The target is ammonia monooxygenase from Gammaproteobacteria: MAKVEKLRGNSIKHETFIVECPGCKTLHQIWTTGPVKWSFNGDYERPTFSPSLFVNPDGSNPTVPKCHSFIRNGIWEFLSDCTHELAGQKVPMIEVE

The starting binder is a nanobody, numbered sequentially along its chain: QVQLVESGGGLVRPGGSLRLSCAASGSVSDFVIVGWYRQAPGKQRELVARIILYDRIKYADSVKGRFTISRDNAKNAVYLQMNSLKPEDTAVYYCNAQDSDRNPGTYWGQGTQVTVSS

The two are predicted to dock like this:
């Protein structure tokens, strides 16, 4: 299994990739087309997405951690404003299963 | 706003069965990722089962062959059939769903208690 997977299906409105977040312990979706989009280096084993990812940035969803990160060369770079246990840490990406 | 509500938890003896249900309220497009997680006292929340879109299912190794996840897209509902239950399955079970339209498009339910004991 690769570090990132491209979703395919009729319900997908934008080109979408999924990654396994070890901090949130859930999948995150990253869009590479559409009005809000990220660039992807095309490397499924050492992904880079730009710019940063920011899940639940204003804390408005109380069931979801705030998760602010970069994904560079297959490494999660979690910023210190994350509200999960990996805040401020760099950890290798894990495979999407 | 979307809310997920779990039901079907309870007390059951080892070897028994339960069926958990998760109903979504509110107006959303189809969920692209749905799943069940569980958390036992003193442990971290762990994935039990998930469906990506309609055809990619992952089960935790500890539940393979005993649990079956399914979904009903017309009702935006998710189910977990739990057979051959063991005391180590005791936990609060949480429904999780993600739509494709929003960030954060992730929703969790409040949880339903499953207790497996003599």
């Amino acid at each position: 299994m690769a570090k990132v997977e491209k979703l395919r299906g009729n319900s997908i409105k934008h080109e979408t990739f999924i990654v396994e977040c070890p901090g949130c312990k859930t999948l995150h979706q990253i869009w590479t087309t559409g009005p809000v989009k990220w660039s992807f280096n095309g490397d499924y084993e050492r992904p880079t997405f730009s710019p940063s990812l920011f899940v639940n940035p204003d804390g408005s969803n109380p069931t979801v951690p705030k998760c602010h990160s970069f994904i560079r060369n297959g490494i999660w770079e979690f910023l210190s404003d994350c509200t999960h246990e990996l805040a401020g840490q760099k950890v290798p990406m894990i495979e999407v299963e | 706003q979307v809310q997920l509500v779990e039901s079907g938890g309870g007390l059951v003896r080892p070897g028994g069965s339960l069926r958990l249900s998760c109903a979504a309220s509110g107006s959303v497009s189809d969920f692209v990722i749905v799943g069940w997680y569980r958390q036992a006292p003193g442990k971290q929340r762990e994935l039990v089962a998930r469906i990506i879109l309609y055809d990619r299912i992952k089960y935790a190794d500890s539940v393979k062959g005993r649990f079956t996840i399914s979904r009903d897209n017309a009702k935006n509902a998710v189910y977990l059939q739990m057979n051959s239950l063991k005391p180590e399955d005791t936990a609060v079970y949480y429904c999780n769903a993600q739509d494709s339209d929003r960030n954060p498009g992730t929703y969790w339910g409040q949880g339903t208690q499953v207790t497996v004991s003599s």

All structures and effects on binding below are a model's predictions, presumably reasonable but not measured.

## Trial 1: Arg56 and Arg102

The binder's Arg56 changes to His and Arg102 to Met. In CDR2, Arg56 forms a salt bridge with target Glu5 and hydrogen-bonds to the target backbone at Val96 and Glu97; in CDR3, Arg102 grazes target Trp31. Against the starting design, the pair is predicted to make a poorer binder and is discarded. Met102 packs against target Ile30, Trp31 and Trp38, but His56 reaches only Glu5, and binder Asp101 loses its salt bridge to target Lys13. The lost polar contacts probably outweigh the new packing.

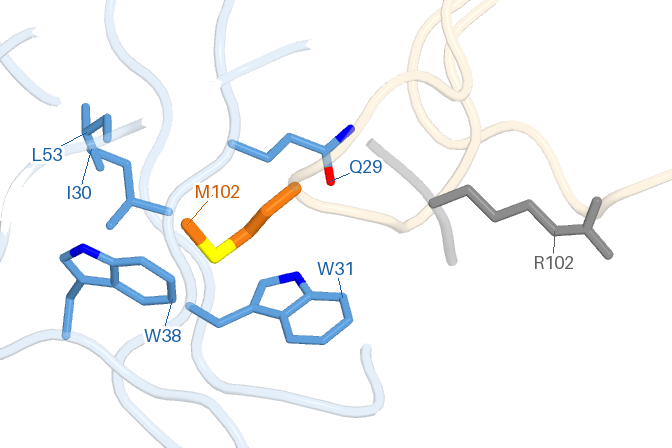
Arg102 to Met near target Ile30, Trp31 and Trp38, with the old side chain overlaid in gray, the new in orange and the target in blue. Each close-up shows one of several predicted models, with close polar atoms joined by dashes; some don't hold up in repeat predictions, and the text doesn't count them.

## Trial 2: Arg102

Arg102, at the edge of target Trp31, changes to Asp. The predicted outcome is no real change in binding, so Arg stays. Asp102 hydrogen-bonds to target His14. Tolerance of a charge reversal suggests that this position contributes little.

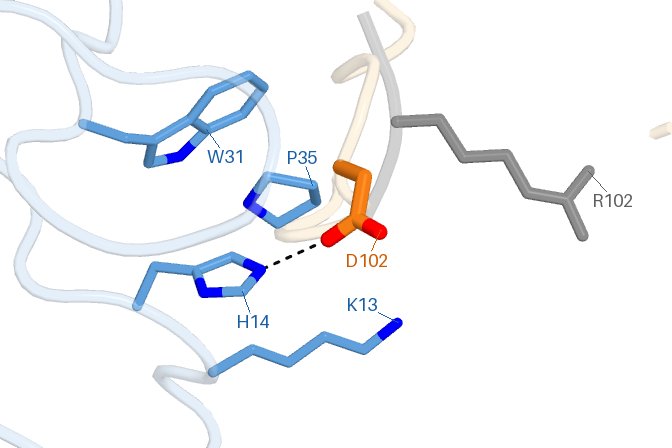
Arg102 to Asp, overlaid near target Lys13, His14 and Trp31.

## Trial 3: Pro104

Pro104, a CDR3 residue without persistent target contact, changes to Ile. Here the substitution keeps modelled binding steady and is not retained. Ile104 rests against target Val55 and Asn56, apparently too little packing to matter.

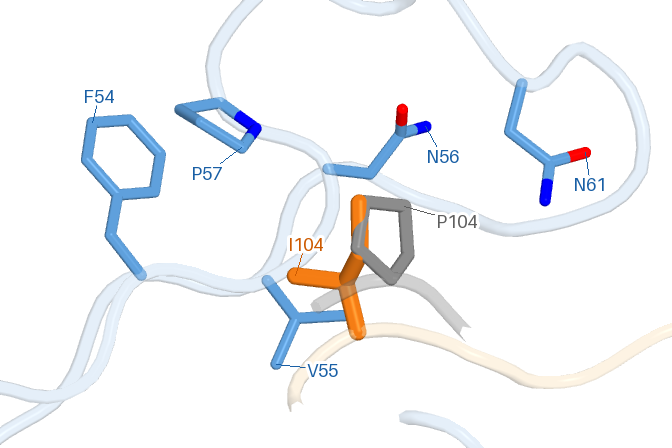
Pro104 to Ile near target Val55 and Asn56.

## Trial 4: Ile33, Leu53 and Asp99

The substitutions are Ile33 to Asp in CDR1, Leu53 to Ser in CDR2 and Asp99 to Gly in CDR3. The first two residues pack against target Leu27 and Ile12 respectively, while the Asp99 backbone hydrogen-bonds to target Gln29. Against the current lead, the set is predicted to make a far poorer binder. No reliable complex emerges, so the cause is uncertain, but replacing hydrophobic contacts with polar groups is plausibly costly.

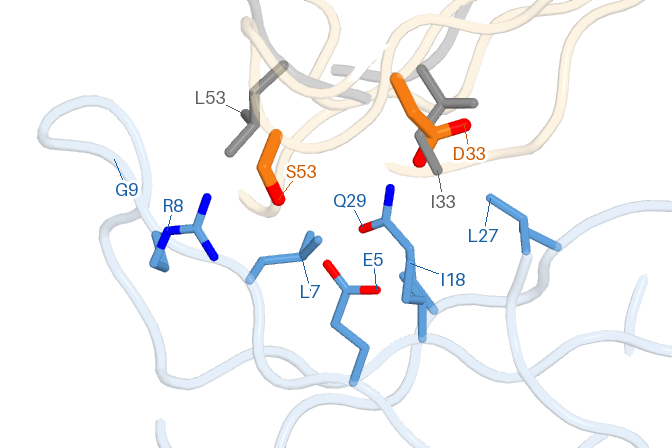
Leu53 to Ser and Ile33 to Asp near target Leu7, Ile18 and Leu27.

## Trial 5: Ser100

Ser100 in CDR3, which brushes target Ser11, Gln29 and Trp31, changes to Ala. The expected outcome is essentially unchanged binding, and Ser stays. Ala100 lightly touches the same residues and target Ile12, suggesting that the hydroxyl is dispensable here.

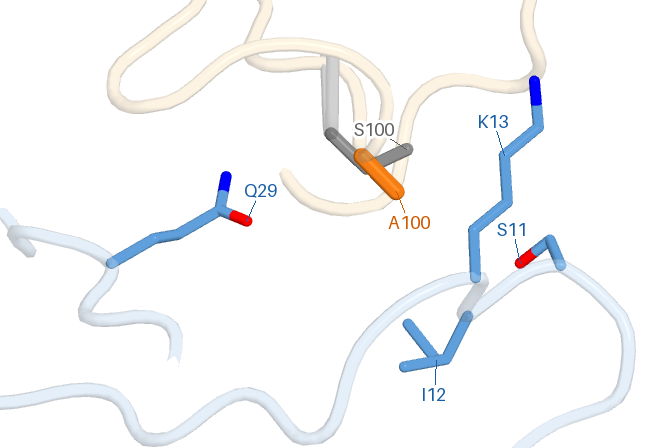
Ser100 to Ala near target Ser11, Ile12 and Gln29.

## Trial 6: Pro104

Pro104, still without a steady partner, changes to Gln. Here predicted binding holds level, and Pro stays. Gln104 finds no lasting contact either, which probably explains the indifference.

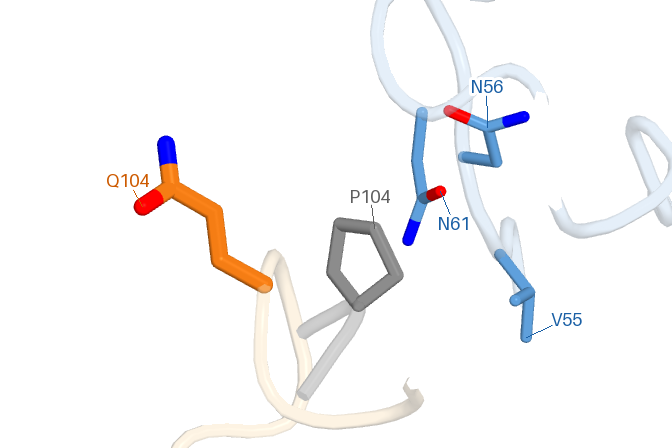
Pro104 to Gln near target Val55, Asn56 and Asn61.

## Trial 7: Arg50, Arg56 and Arg102

Arg50 changes to Leu, Arg56 to Thr and Arg102 to Ile. Arg50, in CDR2, pairs with target Glu20 and lies against target Leu27; Arg56 pairs with target Glu5, and Arg102 grazes target Trp31. The variant is predicted to bind far more poorly than the current lead. It cannot be placed reliably on the target, plausibly because two salt bridges are removed at once.

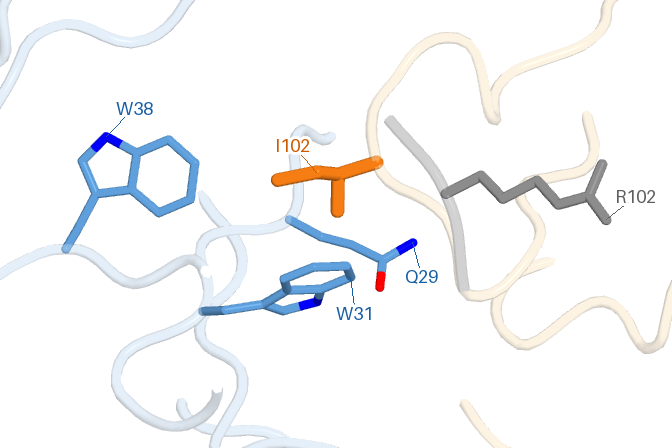
Arg102 to Ile near target Gln29, Trp31 and Trp38.

## Trial 8: Asp101

Asp101, the CDR3 salt-bridge partner of target Lys13, changes to Glu. The outcome is a predicted gain in binding, and this variant becomes the current lead. Glu101 keeps the bridge and also packs against Lys13. Its extra methylene probably lets it lie along the lysine while preserving the charge pair.

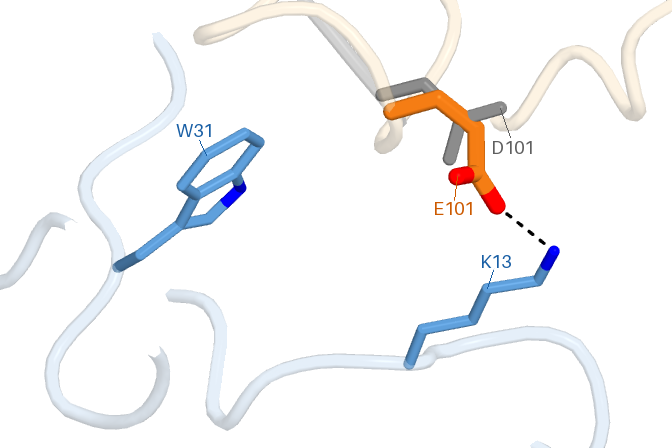
Asp101 to Glu near target Lys13 and Trp31.

## Trial 9: Val32 and Asn103

Val32 changes to Ile and Asn103 to Gly. Val32, in CDR1, packs against target Ile12; Asn103, in CDR3, skims target Trp31 and Trp38. Here the pair raises computed binding and is carried forward.

Ile32 spans target Ser11, Ile12 and Gln29, while Gly103 only brushes Trp31. Binder Tyr37 gains a hydrogen bond to target Thr26 and binder Ser100 engages target Lys13, although binder Thr106 releases target Asn61 and Val64. Broader packing or a more pliable loop could be responsible.

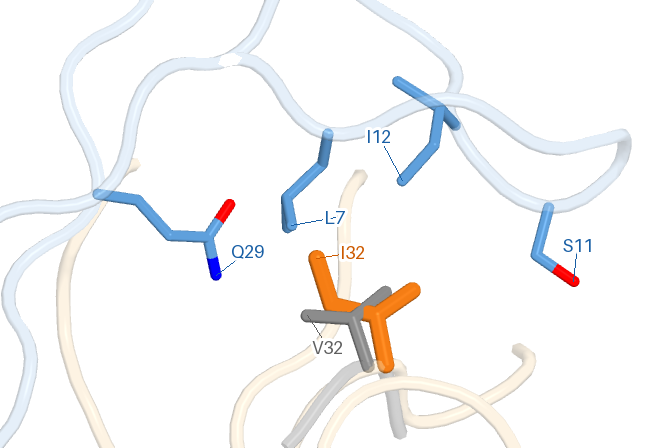
Val32 to Ile near target Ser11, Ile12 and Gln29.

## Trial 10: Phe31, Gln98 and Gly105

Phe31 changes to Leu in CDR1, with Gln98 to Asn and Gly105 to Asp in CDR3. Only Gln98 has steady contacts, hydrogen-bonding to target Gln29 and the backbone of target Leu27. Against the current lead, the set is predicted to make a far better binder, and all three are kept.

Asn98 retains the Leu27 bond, Asp105 bonds to the backbone of target Asn56, and Leu31 has no stable partner. Binder Asn96 now engages target Thr26 and binder Leu53 reaches target Leu7, while binder Ile32 and Ser100 release target Ile12 and Lys13. CDR3 may sit better along the target strand, but no single substitution can be credited.

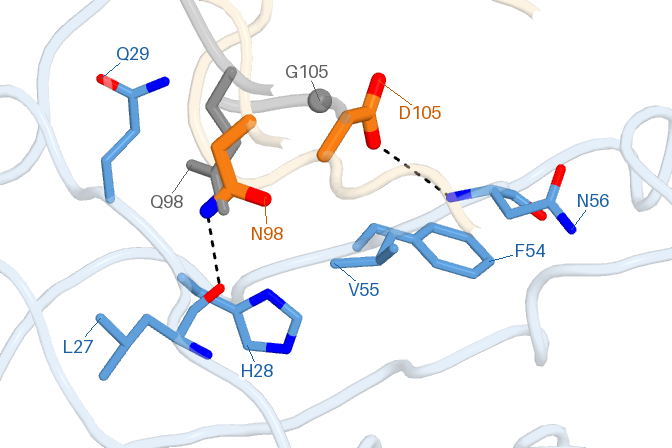
Gln98 to Asn and Gly105 to Asp near target Leu27, Gln29 and Asn56.

## Trial 11: Arg50, Glu101 and Asp105

Arg50 changes to Glu, Glu101 to Gln and Asp105 to Thr. Their polar partners on the target are Glu20, Lys13 and the Asn56 backbone, respectively. The outcome is a large predicted loss of binding. No dependable structure results, but Glu50 would be expected to repel Glu20, and neutral Gln101 cannot form a salt bridge.

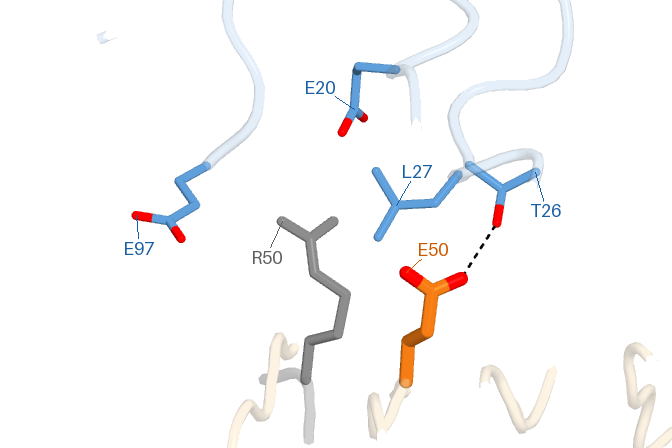
Arg50 to Glu near target Glu20, Leu27 and Glu97.

## Trial 12: Pro104 and Asp105

Pro104 changes to Arg and Asp105 to Tyr. In the current lead, Pro104 now nestles against target Trp38 and Leu53, its backbone bonding to target His28, while Asp105 bonds to target Asn56. Here the pair sharply lowers predicted binding. Both new residues contact target Asn56 and Pro57, and binder Asn98 loses its bond to target Leu27. The bulky pair probably displaces the loop, so the earlier tolerance at position 104 may no longer apply.

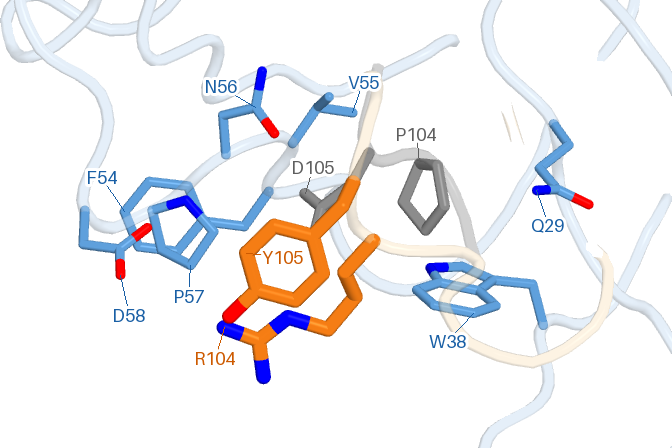
Pro104 to Arg and Asp105 to Tyr near target Trp38, Asn56 and Pro57.

## Trial 13: Arg50, Asp99 and Asp105

Arg50 changes to Tyr, Asp99 to Ser and Asp105 to Phe. On the target, Arg50 contacts Glu20 and Leu27, Asp99 contacts Gln29, and Asp105 contacts Asn56. The result is predicted to be a poorer binder than the current lead. Ser99 preserves the backbone bond, but Tyr50 keeps only the Leu27 packing and Phe105 merely brushes Gln29. Binder Ile33 and Leu53 also lose their packing. These losses, with the missing salt bridge, probably outweigh contacts gained elsewhere.

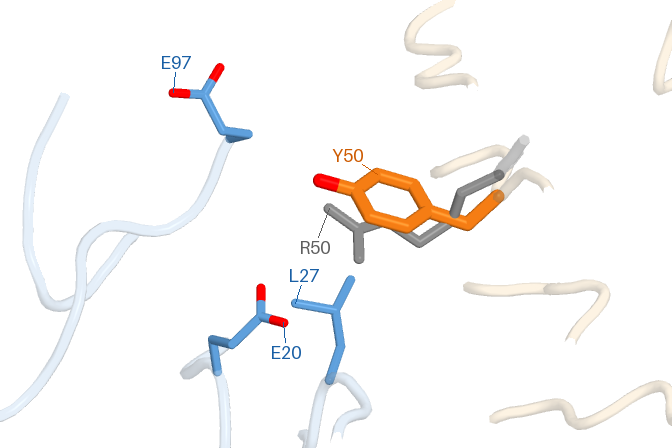
Arg50 to Tyr near target Glu20 and Leu27.

## Trial 14: Arg56, Asn98 and Thr106

Arg56 changes to Lys, Asn98 to Ile and Thr106 to His. Their respective target partners are Glu5, the Leu27 backbone and Thr26. The computed outcome is a large loss of binding. Lys56 keeps the salt bridge, Ile98 packs against target Gln29, and His106 touches Thr26 and bonds to the Leu27 backbone. However, the Ile98 side chain cannot hydrogen-bond, and binder Gln44 and Asn96 release target Lys25 and Thr26. Disruption of this polar network may explain the loss.

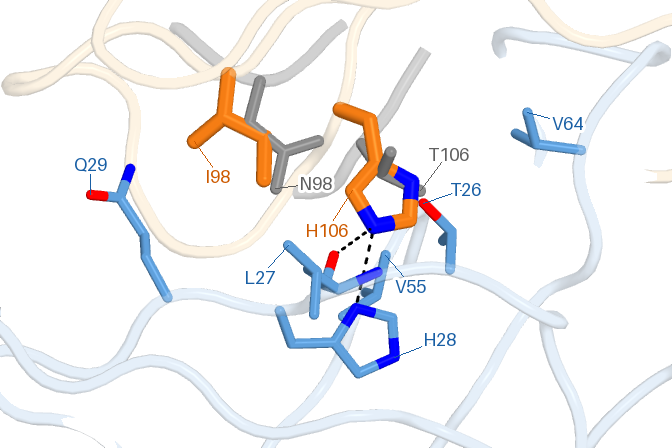
Thr106 to His and Asn98 to Ile near target Thr26, Leu27 and Gln29.

## Trial 15: Gly103 and Pro104

Gly103 and Pro104 both change to Val. Their backbones bond to target Gln29 and His28 respectively, and the proline lies against target Trp38 and Leu53. Here the substitutions greatly lower modelled binding. Val103 packs against target Ile30, Trp31, Val36 and Trp38, and Val104 bonds to His28 and Gln29, although binder Asp105 releases target Asn56. These contacts do not explain so large a loss; branched side chains may strain a turn suited to Gly and Pro.

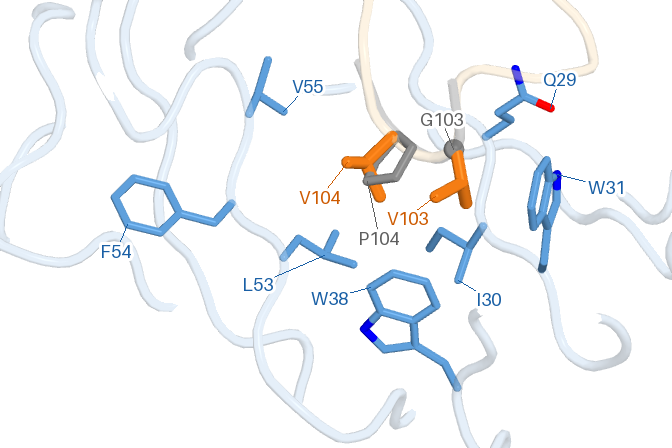
Gly103 to Val and Pro104 to Val near target Gln29, Trp31 and Trp38.

## Trial 16: Ile52, Asp99 and Gly103

Ile52 changes to Phe, Asp99 to Ser and Gly103 to Ile. Ile52, in CDR2, rests on target Leu27, and the other two bond through their backbones to target Gln29. Against the current lead, this is predicted to be a far poorer binder. Phe52 adds target Leu7 and Ile18, and Ser99 keeps its bond. Ile103 loses its bond, and binder Tyr37, Gln44 and Leu53 shed contacts. Replacing the glycine is again a possible cause, as is crowding by Phe52.

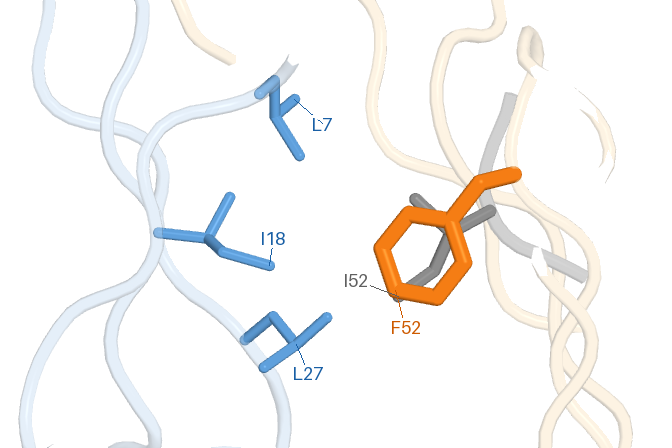
Ile52 to Phe near target Leu7, Ile18 and Leu27.

## Trial 17: Ile32 and Lys58

Ile32 changes to Lys and Lys58 to His. Ile32 now only grazes target Leu7 and Gln29, while Lys58, in CDR2, forms a salt bridge with target Glu97. The predicted outcome is no real change in binding, and neither is kept. Lys32 hydrogen-bonds to target Ser11 and packs against target Ile12. His58 touches Glu97 without the bridge, and binder Asp105 loses its bond to target Asn56. Gains and losses may cancel.

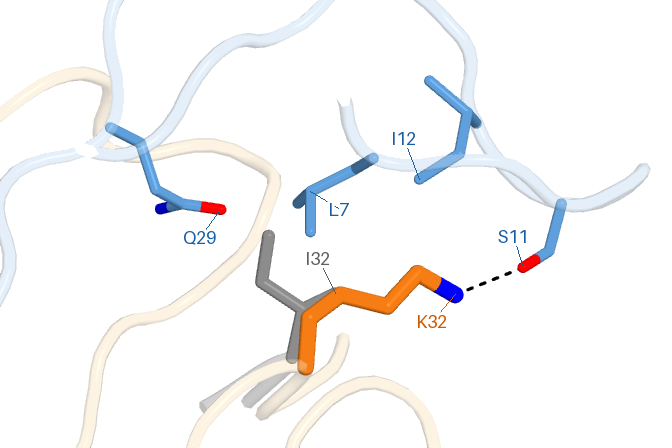
Ile32 to Lys near target Ser11 and Ile12.

## What the target wants

The best design carries Phe31 to Leu, Val32 to Ile, Gln98 to Asn, Asp101 to Glu, Asn103 to Gly and Gly105 to Asp. It is predicted to bind far better than the start, through a confidently modelled interface.

Its sequence is: QVQLVESGGGLVRPGGSLRLSCAASGSVSDLIIVGWYRQAPGKQRELVARIILYDRIKYADSVKGRFTISRDNAKNAVYLQMNSLKPEDTAVYYCNANDSERGPDTYWGQGTQVTVSS

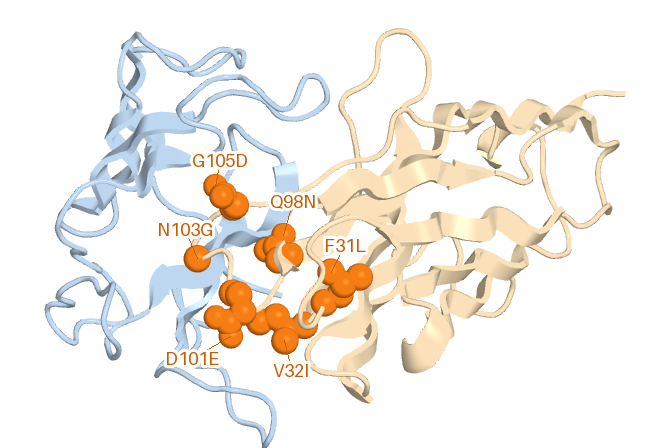
The final complex, with the target pale blue, the binder pale orange and the substituted side chains as orange spheres.

The predictions favor a binder that follows the target strand from Lys25 to Gln29. Binder Tyr37, Gln44, Asn96 and Asn98 supply polar side chains, positions 99, 103 and 104 supply backbone hydrogen bonds, and framework Trp108 packs alongside. Aliphatic Ile33, Ile52 and Leu53 on the binder cover target Leu27, Leu7 and Ile12.

They also favor complementary charges: Arg50 for target Glu20, a basic residue at 56 for target Glu5, and Glu over Asp at 101 for target Lys13. The compact Gly103, Pro104 and Asp105 segment appears worth preserving, whereas positions 100 and 102 tolerate single substitutions in the starting design.

Chiefly on the evidence of combined substitutions, the predictions disfavor removing the charge at 50, making the aliphatic patch polar, and adding bulk at 103 to 105, even when that bulk creates new contacts.